Researcher: The target is a STAS/SEC14 domain-containing protein from Adhaeribacter, with this sequence: MIPLELTCQNEFVRVETNFDYNYVKITWLQPPSSEIYKRESLAFTHFAIKNNLNNILIDVRERSSLKTIDQDWLVYELFPLFKNRSIRFAYLISIDDFNIMDTYKIHDYILTNPEYNKHVAGMIFLDEAEAQNWLLEIGLYL

The starting nanobody, numbered sequentially along the chain, is: QVQLVETGGGLVQPGGSLRLSCTASGFTFSSFLMTWYRQAPGKQRELVAVISSSGDRTNYTDSVRGRFTISRDNTKNMVYLQMNSLKPEDTAVYYCNVSSSSSWGQGTQVTVSS

In silico complex, binder last:
């Protein structure tokens, strides 16, 4: 696995980066309220965009499933900030978080949307090393 | 391109068993988690089971836990769903999928007669 440097941390998220690989990881440390989810997700998204960090790992193993209103916000407000950008994102989930699998139906919507599907790729993993290898295209095809 | 082919569906009586198979191609099968979904008429497709890339970890939706078993064979690029103690509410078209991919097969129909 590639080395990561701590960019920032608070009680809800930890952000770690490797600029040589255009790689950024956000780890949710506990379940957020909708307000905290929006605040931290916006800050992370602006940071990734500003620094051209196009290989994005989102670790949600300690985050609860998103409420429907937060899922809608993600799809219609947050994700469009990536328009016209080539990005790869991976969700790192716990096998015990079965409801998070249903949340990724939203990512299927994004990945089939003609505005995004030519330059956005997304995937779900249980193992960080497998997620990183897919994000960096090391020995994986999909 | 991802290709997924589901087989093994059929008509069974309540309490019966079926074993579904999914043949996968077009990707590095052993590197991804695999899932089974089902869709009953007029309902949203729902996640049924998930299995890790190595096959050592699994999970199930509550309505099938203890009755269904997901497994995989990474040498054959196959994933399976053993369905025991079938109930009328298990009637659906069953689909396998790779992670959260938008590529779907035709599915296989399971009908449990009441």

Modeller: All structures and binding outcomes here are computed predictions, not laboratory measurements.

Researcher: The first round puts isoleucine in place of the binder's Val50, which lies against the target's Ile95 and Phe98. It also puts proline in place of CDR3's Ser99, which touches the target's Met123 and hydrogen-bonds to its Ile124 backbone. What happens?

Modeller: The pair ranks better and becomes the reference. Ile50 keeps the same partners, while Pro99 trades the hydrogen bond for packing against the target's Ile100 and Ile124. Extra nonpolar surface or a stiffer loop could be responsible, but neither edit can take the credit alone.

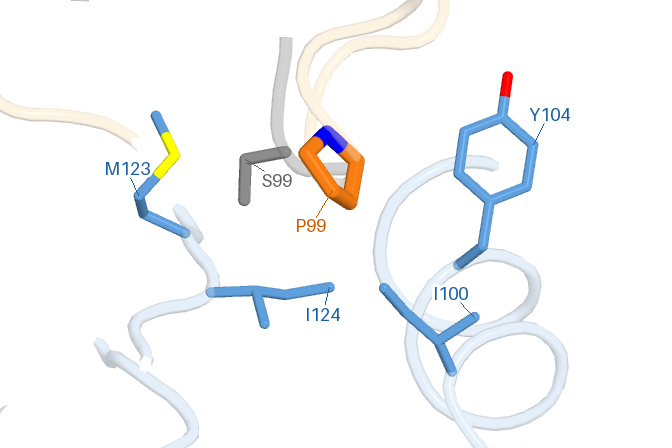
Proline in place of Ser99 near the target's Ile100, Tyr104, Met123 and Ile124, with the old side chain gray, the new one orange and target residues blue. Only one of the repeated predictions is pictured each time, with dashes for its possible hydrogen bonds; the description keeps to bonds found in a majority of the models.

Researcher: What about histidine in place of CDR2's Arg57, which rests on the target's Ile95, plus threonine in place of CDR3's Ser101, which grazes the target's Tyr104 and Leu111?

Modeller: That combination is expected to hurt. His57 still meets Ile95 and Thr101 skims the target's Asp108, while the binder's Thr28 loses its hydrogen bonds to the target's Tyr141. That distant change may reflect a shifted fit, but which edit matters is unclear.

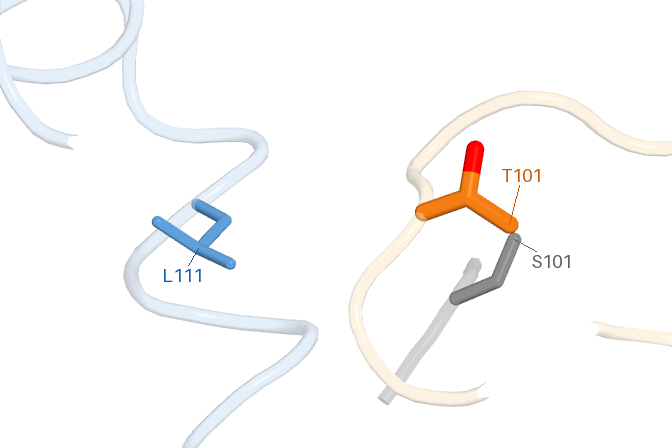
Threonine in place of Ser101, with the target's Leu111.

Researcher: In CDR1, Ser31 sits against the target's Leu140. How does threonine in place of Ser31 fare?

Modeller: It ranks about level, so the reference stays. Thr31 keeps that contact, and the binder's Ser100 gains a hydrogen bond to the target's His107. The added methyl group seems tolerated without being useful.

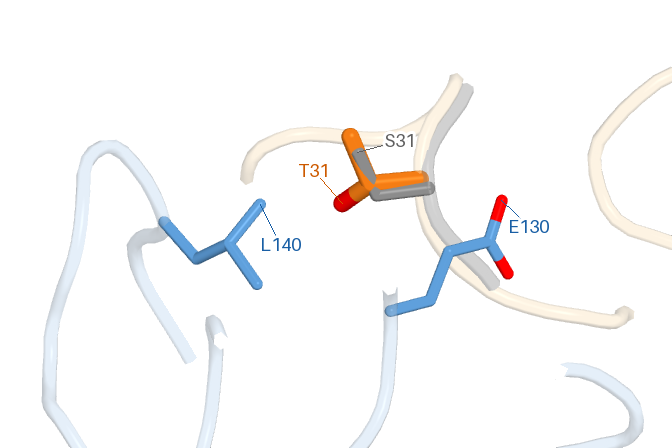
Threonine in place of Ser31, near the target's Glu130 and Leu140.

Researcher: And arginine in place of Ser102, a CDR3 residue lying on the target's helical Leu111?

Modeller: Predicted binding is essentially unchanged, and the edit is left behind. Arg102 also lies on Leu111, while the binder's Ser100 stops packing against the target's His107. There appears to be room for a long side chain, but its charge finds no evident partner.

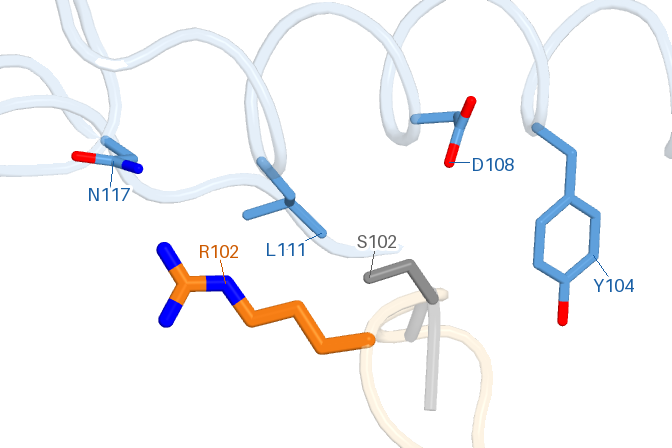
Arginine in place of Ser102, with the target's Tyr104, Asp108, Leu111 and Asn117.

Researcher: Back at the contact with the target's Leu140, what does asparagine in place of Ser31 do?

Modeller: By the model, it is neither more nor less likely to bind, so serine stays. Asn31 retains Leu140. Elsewhere, gains include a hydrogen bond from the binder's Ser100 to the target's His107, while the binder's Thr28 loses one to the target's Tyr141. Small neutral side chains look interchangeable here.

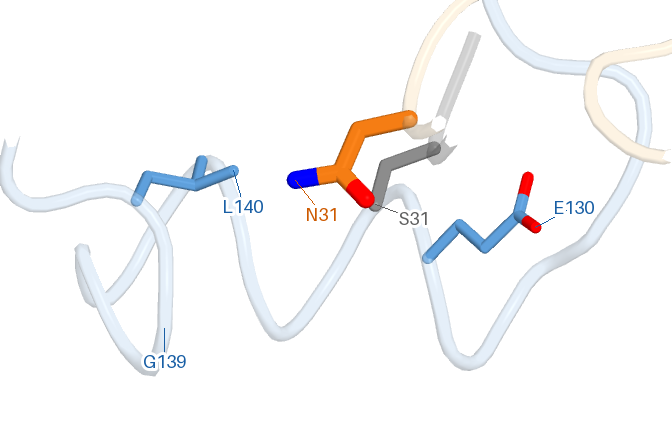
Asparagine in place of Ser31, beside the target's Glu130, Gly139 and Leu140.

Researcher: CDR1's Phe27 leans on Leu142, the target's terminal residue. What about tyrosine in place of Phe27?

Modeller: The ranking holds steady, as does the reference. Tyr27 still leans on Leu142, and the binder's Phe32 picks up the target's Leu140. The shared aromatic ring probably does the work, with the hydroxyl adding little.

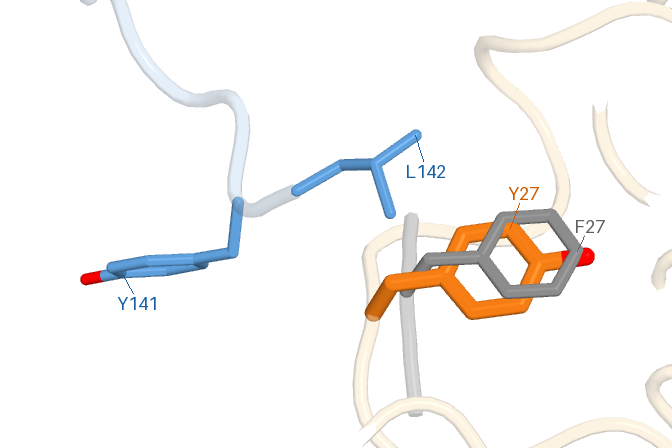
Tyrosine in place of Phe27, with the target's Tyr141 and Leu142.

Researcher: Next door, Thr28 hydrogen-bonds to the backbone of the target's Tyr141 through both its side chain and its own backbone. What follows from valine in place of Thr28?

Modeller: It is expected to make no real difference and is not adopted. Valine has a similar shape but no hydroxyl, and only brushes the target's Leu140 and Tyr141. Those hydrogen bonds therefore seem dispensable, perhaps because water can readily replace them at the target's tail.

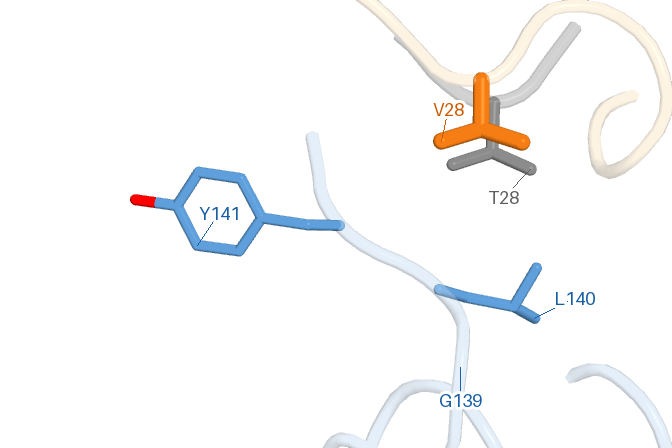
Valine in place of Thr28, near the target's Gly139, Leu140 and Tyr141.

Researcher: Now take threonine in place of Ser31, by the target's Leu140, together with leucine in place of Asn59. That CDR2 asparagine hydrogen-bonds to the target's Ile95 backbone and touches its Phe98.

Modeller: This design is far less likely to bind, by the model, and is dropped. It has no reliable predicted placement, so new contacts cannot be read. Since Thr31 alone is neutral, suspicion falls on Leu59, whose side chain cannot form the hydrogen bond.

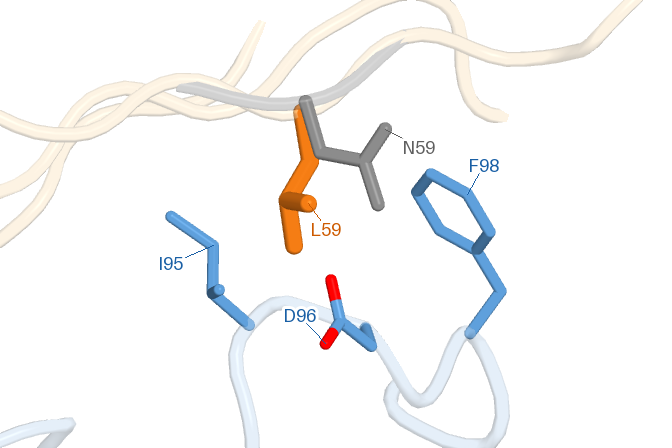
Leucine in place of Asn59, overlaid on the earlier design's pose, with the target's Ile95, Asp96 and Phe98.

Researcher: CDR3's Ser100 contacts the target's His107 and Met123 and hydrogen-bonds to its Ile124 backbone. How does glycine in place of Ser100 compare?

Modeller: It is expected to help, and it joins the reference. Gly100 only lightly touches the target's His107, Leu111, Gly122 and Met123. Reduced contact does not explain the gain, though glycine may relieve crowding or let the loop bend more comfortably after Pro99.

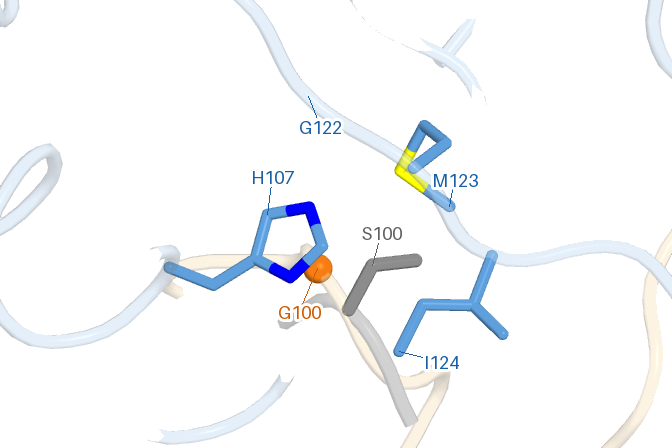
Glycine in place of Ser100, with the target's His107, Gly122, Met123 and Ile124.

Researcher: What about glycine in place of Phe32? That CDR1 ring sits among the target's Met123, Phe125, Trp134 and Leu142.

Modeller: It ranks far worse, so phenylalanine stays. Gly32 makes no lasting contact, and the binder's Phe27 and Ser31 lose the target's Leu142 and Leu140, respectively. The ring probably both fills a hydrophobic pocket and holds the target's tail against CDR1.

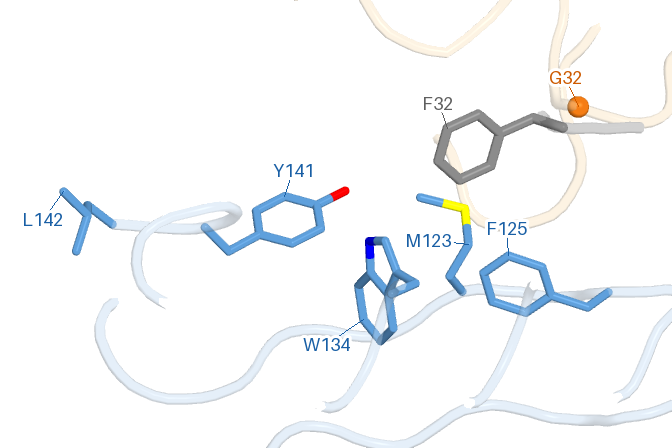
Glycine in place of Phe32, with the target's Met123, Phe125, Trp134, Tyr141 and Leu142.

Researcher: Another round combines glycine in place of Arg57, which rests on the target's Ile95, with arginine in place of Gly100, which skims the target's His107, Leu111, Gly122 and Met123. What is predicted?

Modeller: Together they are expected to hurt badly, and neither is kept. The model cannot place this binder with confidence. Lost packing at the binder's position 57 and new bulk at its position 100 are both plausible causes.

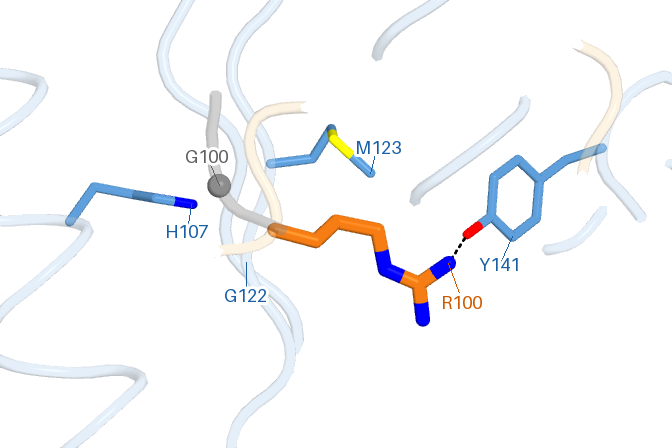
Arginine in place of Gly100, with the target's His107, Gly122, Met123 and Tyr141.

Researcher: Suppose we have serine in place of Gly26, a CDR1 residue grazing the target's Tyr141, and tyrosine in place of Arg57, again at the target's Ile95.

Modeller: That ranks much worse, leaving the reference as it is. Ser26 has no persistent target contact, and Tyr57 still meets Ile95, so the contacts say little about the drop. CDR1 may need glycine's flexibility, or arginine's charge may matter near the target's acidic loops.

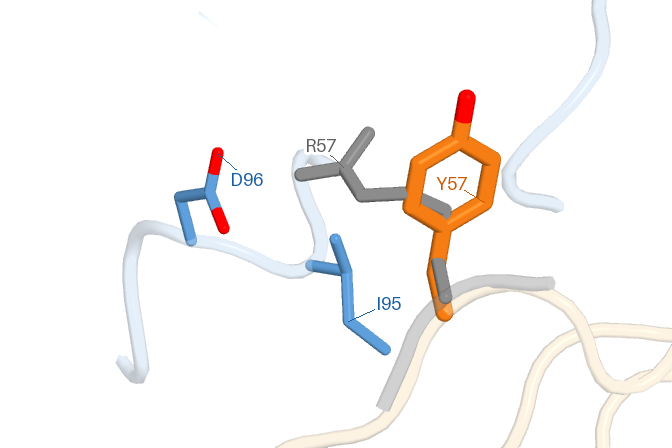
Tyrosine in place of Arg57, beside the target's Ile95 and Asp96.

Researcher: What about glutamate in place of Ser31, at the target's Leu140, paired with arginine in place of Gly100, in light contact around the target's Gly122 and Met123?

Modeller: The model finds this less likely to bind, and both edits are discarded. Glu31 keeps Leu140 but brings its negative charge close to the target's Glu130. Arg100 reaches the target's Met123 and Leu142. Repulsion, crowding or both could be at work, as neither edit appears alone.

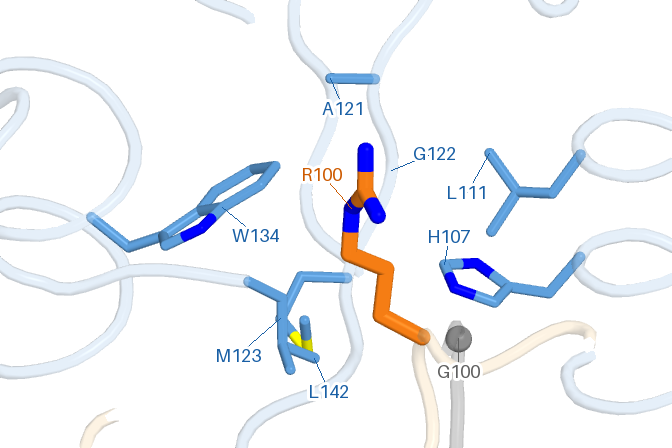
Arginine in place of Gly100, among the target's His107, Leu111, Met123, Trp134 and Leu142.

Researcher: And isoleucine in place of Asn59 by itself, where the asparagine bonds to the target's Ile95 backbone and touches its Phe98?

Modeller: The binder becomes far less likely to bind, by the model, so asparagine remains. As with leucine, no trustworthy pose emerges. Although the neighbouring target side chains are greasy, this position seems to need a polar group that can satisfy the backbone.

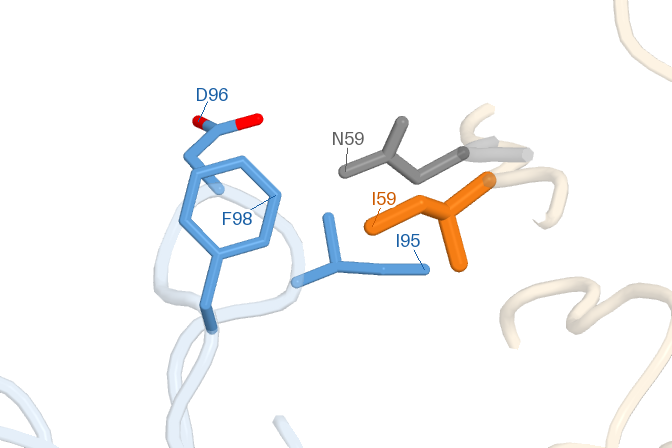
Isoleucine in place of Asn59, with the target's Ile95, Asp96 and Phe98.

Researcher: Returning to the CDR3 contact with the target's Leu111, how does glycine in place of Ser102 do?

Modeller: It ranks better and enters the reference. Gly102 only brushes Leu111, and the binder's Arg57 comes off the target's Ile95, so the contacts offer no clear explanation. Because arginine at 102 is neutral, backbone freedom is a likelier reason than relief from crowding.

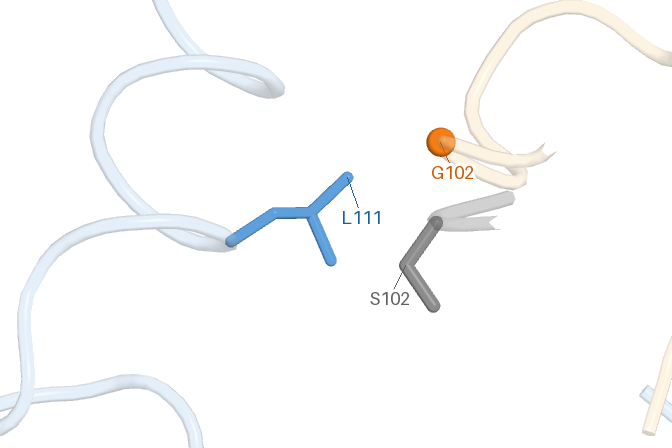
Glycine in place of Ser102, with the target's Leu111.

Researcher: What happens with leucine in place of Phe32, the ring that meets the target's Met123, Phe125, Trp134 and Leu142?

Modeller: It is expected to hurt severely and is set aside. Leu32 retains only Phe125, and the binder's Val2 and Phe27 both lose Leu142. Taken with the glycine result, this suggests the pocket needs the ring's size and flat shape, beyond simple hydrophobicity.

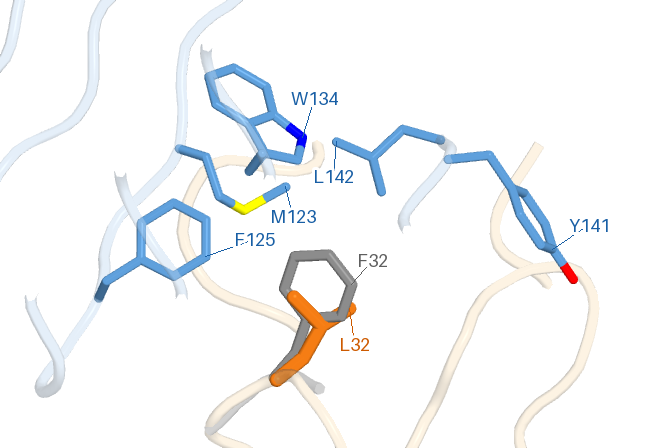
Leucine in place of Phe32, with the target's Met123, Phe125, Trp134, Tyr141 and Leu142.

Researcher: In CDR2, take phenylalanine in place of Thr58, which grazes the target's Ile95, and arginine in place of Asn59, which bonds to that residue's backbone and packs against it and the target's Phe98.

Modeller: The pair ranks worse, and the reference stands. Phe58 still only grazes Ile95. Arg59 lies along the target's Ile95, Asp96 and Phe98 but lacks the hydrogen bond. That loss fits the other replacements of Asn59, though Phe58 may contribute.

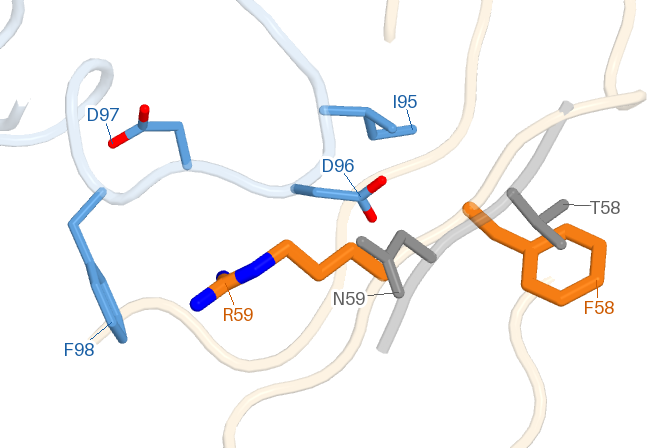
Phenylalanine in place of Thr58 and arginine in place of Asn59, with the target's Ile95, Asp96, Asp97 and Phe98.

Researcher: Which design comes out best overall?

Modeller: The one carrying Ile50, Pro99, Gly100 and Gly102. It ranks far better than the start and has a confidently predicted interface. Its sequence is: QVQLVETGGGLVQPGGSLRLSCTASGFTFSSFLMTWYRQAPGKQRELVAIISSSGDRTNYTDSVRGRFTISRDNTKNMVYLQMNSLKPEDTAVYYCNVPGSGSWGQGTQVTVSS

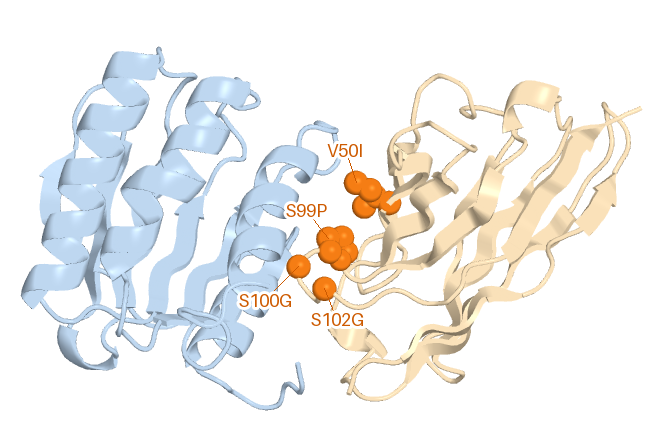
The final complex, with the target pale blue, the binder pale orange and side chains that differ from the start as orange spheres.

Researcher: So what does this target want from a binder?

Modeller: The predictions favor phenylalanine at binder position 32, set among the target's Met123, Phe125, Trp134 and Leu142, and asparagine at 59, bonding to the target's Ile95 backbone. Nonpolar packing accompanies these anchors: the binder's Leu33 covers the target's Ile124 to Leu126, its Leu47 and Ile50 meet the target's Phe98, and its Val2 and Phe27 meet the target's Leu142. In CDR3, the model prefers glycines at 100 and 102, following a Pro99 whose benefit is shared with Ile50.

The final model also pairs the binder's Tyr37, Ser53 and Arg57 with the target's Tyr104, Glu130 and Asp127, respectively, though no edit isolates their value. Binder positions 27, 28 and 31 tolerate conservative changes.

Above all, the predictions argue against shrinking the binder's Phe32 or making its Asn59 hydrophobic. More tentatively, since the evidence comes from paired edits, they disfavor replacing Arg57, adding bulk at binder position 100, or placing an acid at binder position 31 near the target's Glu130.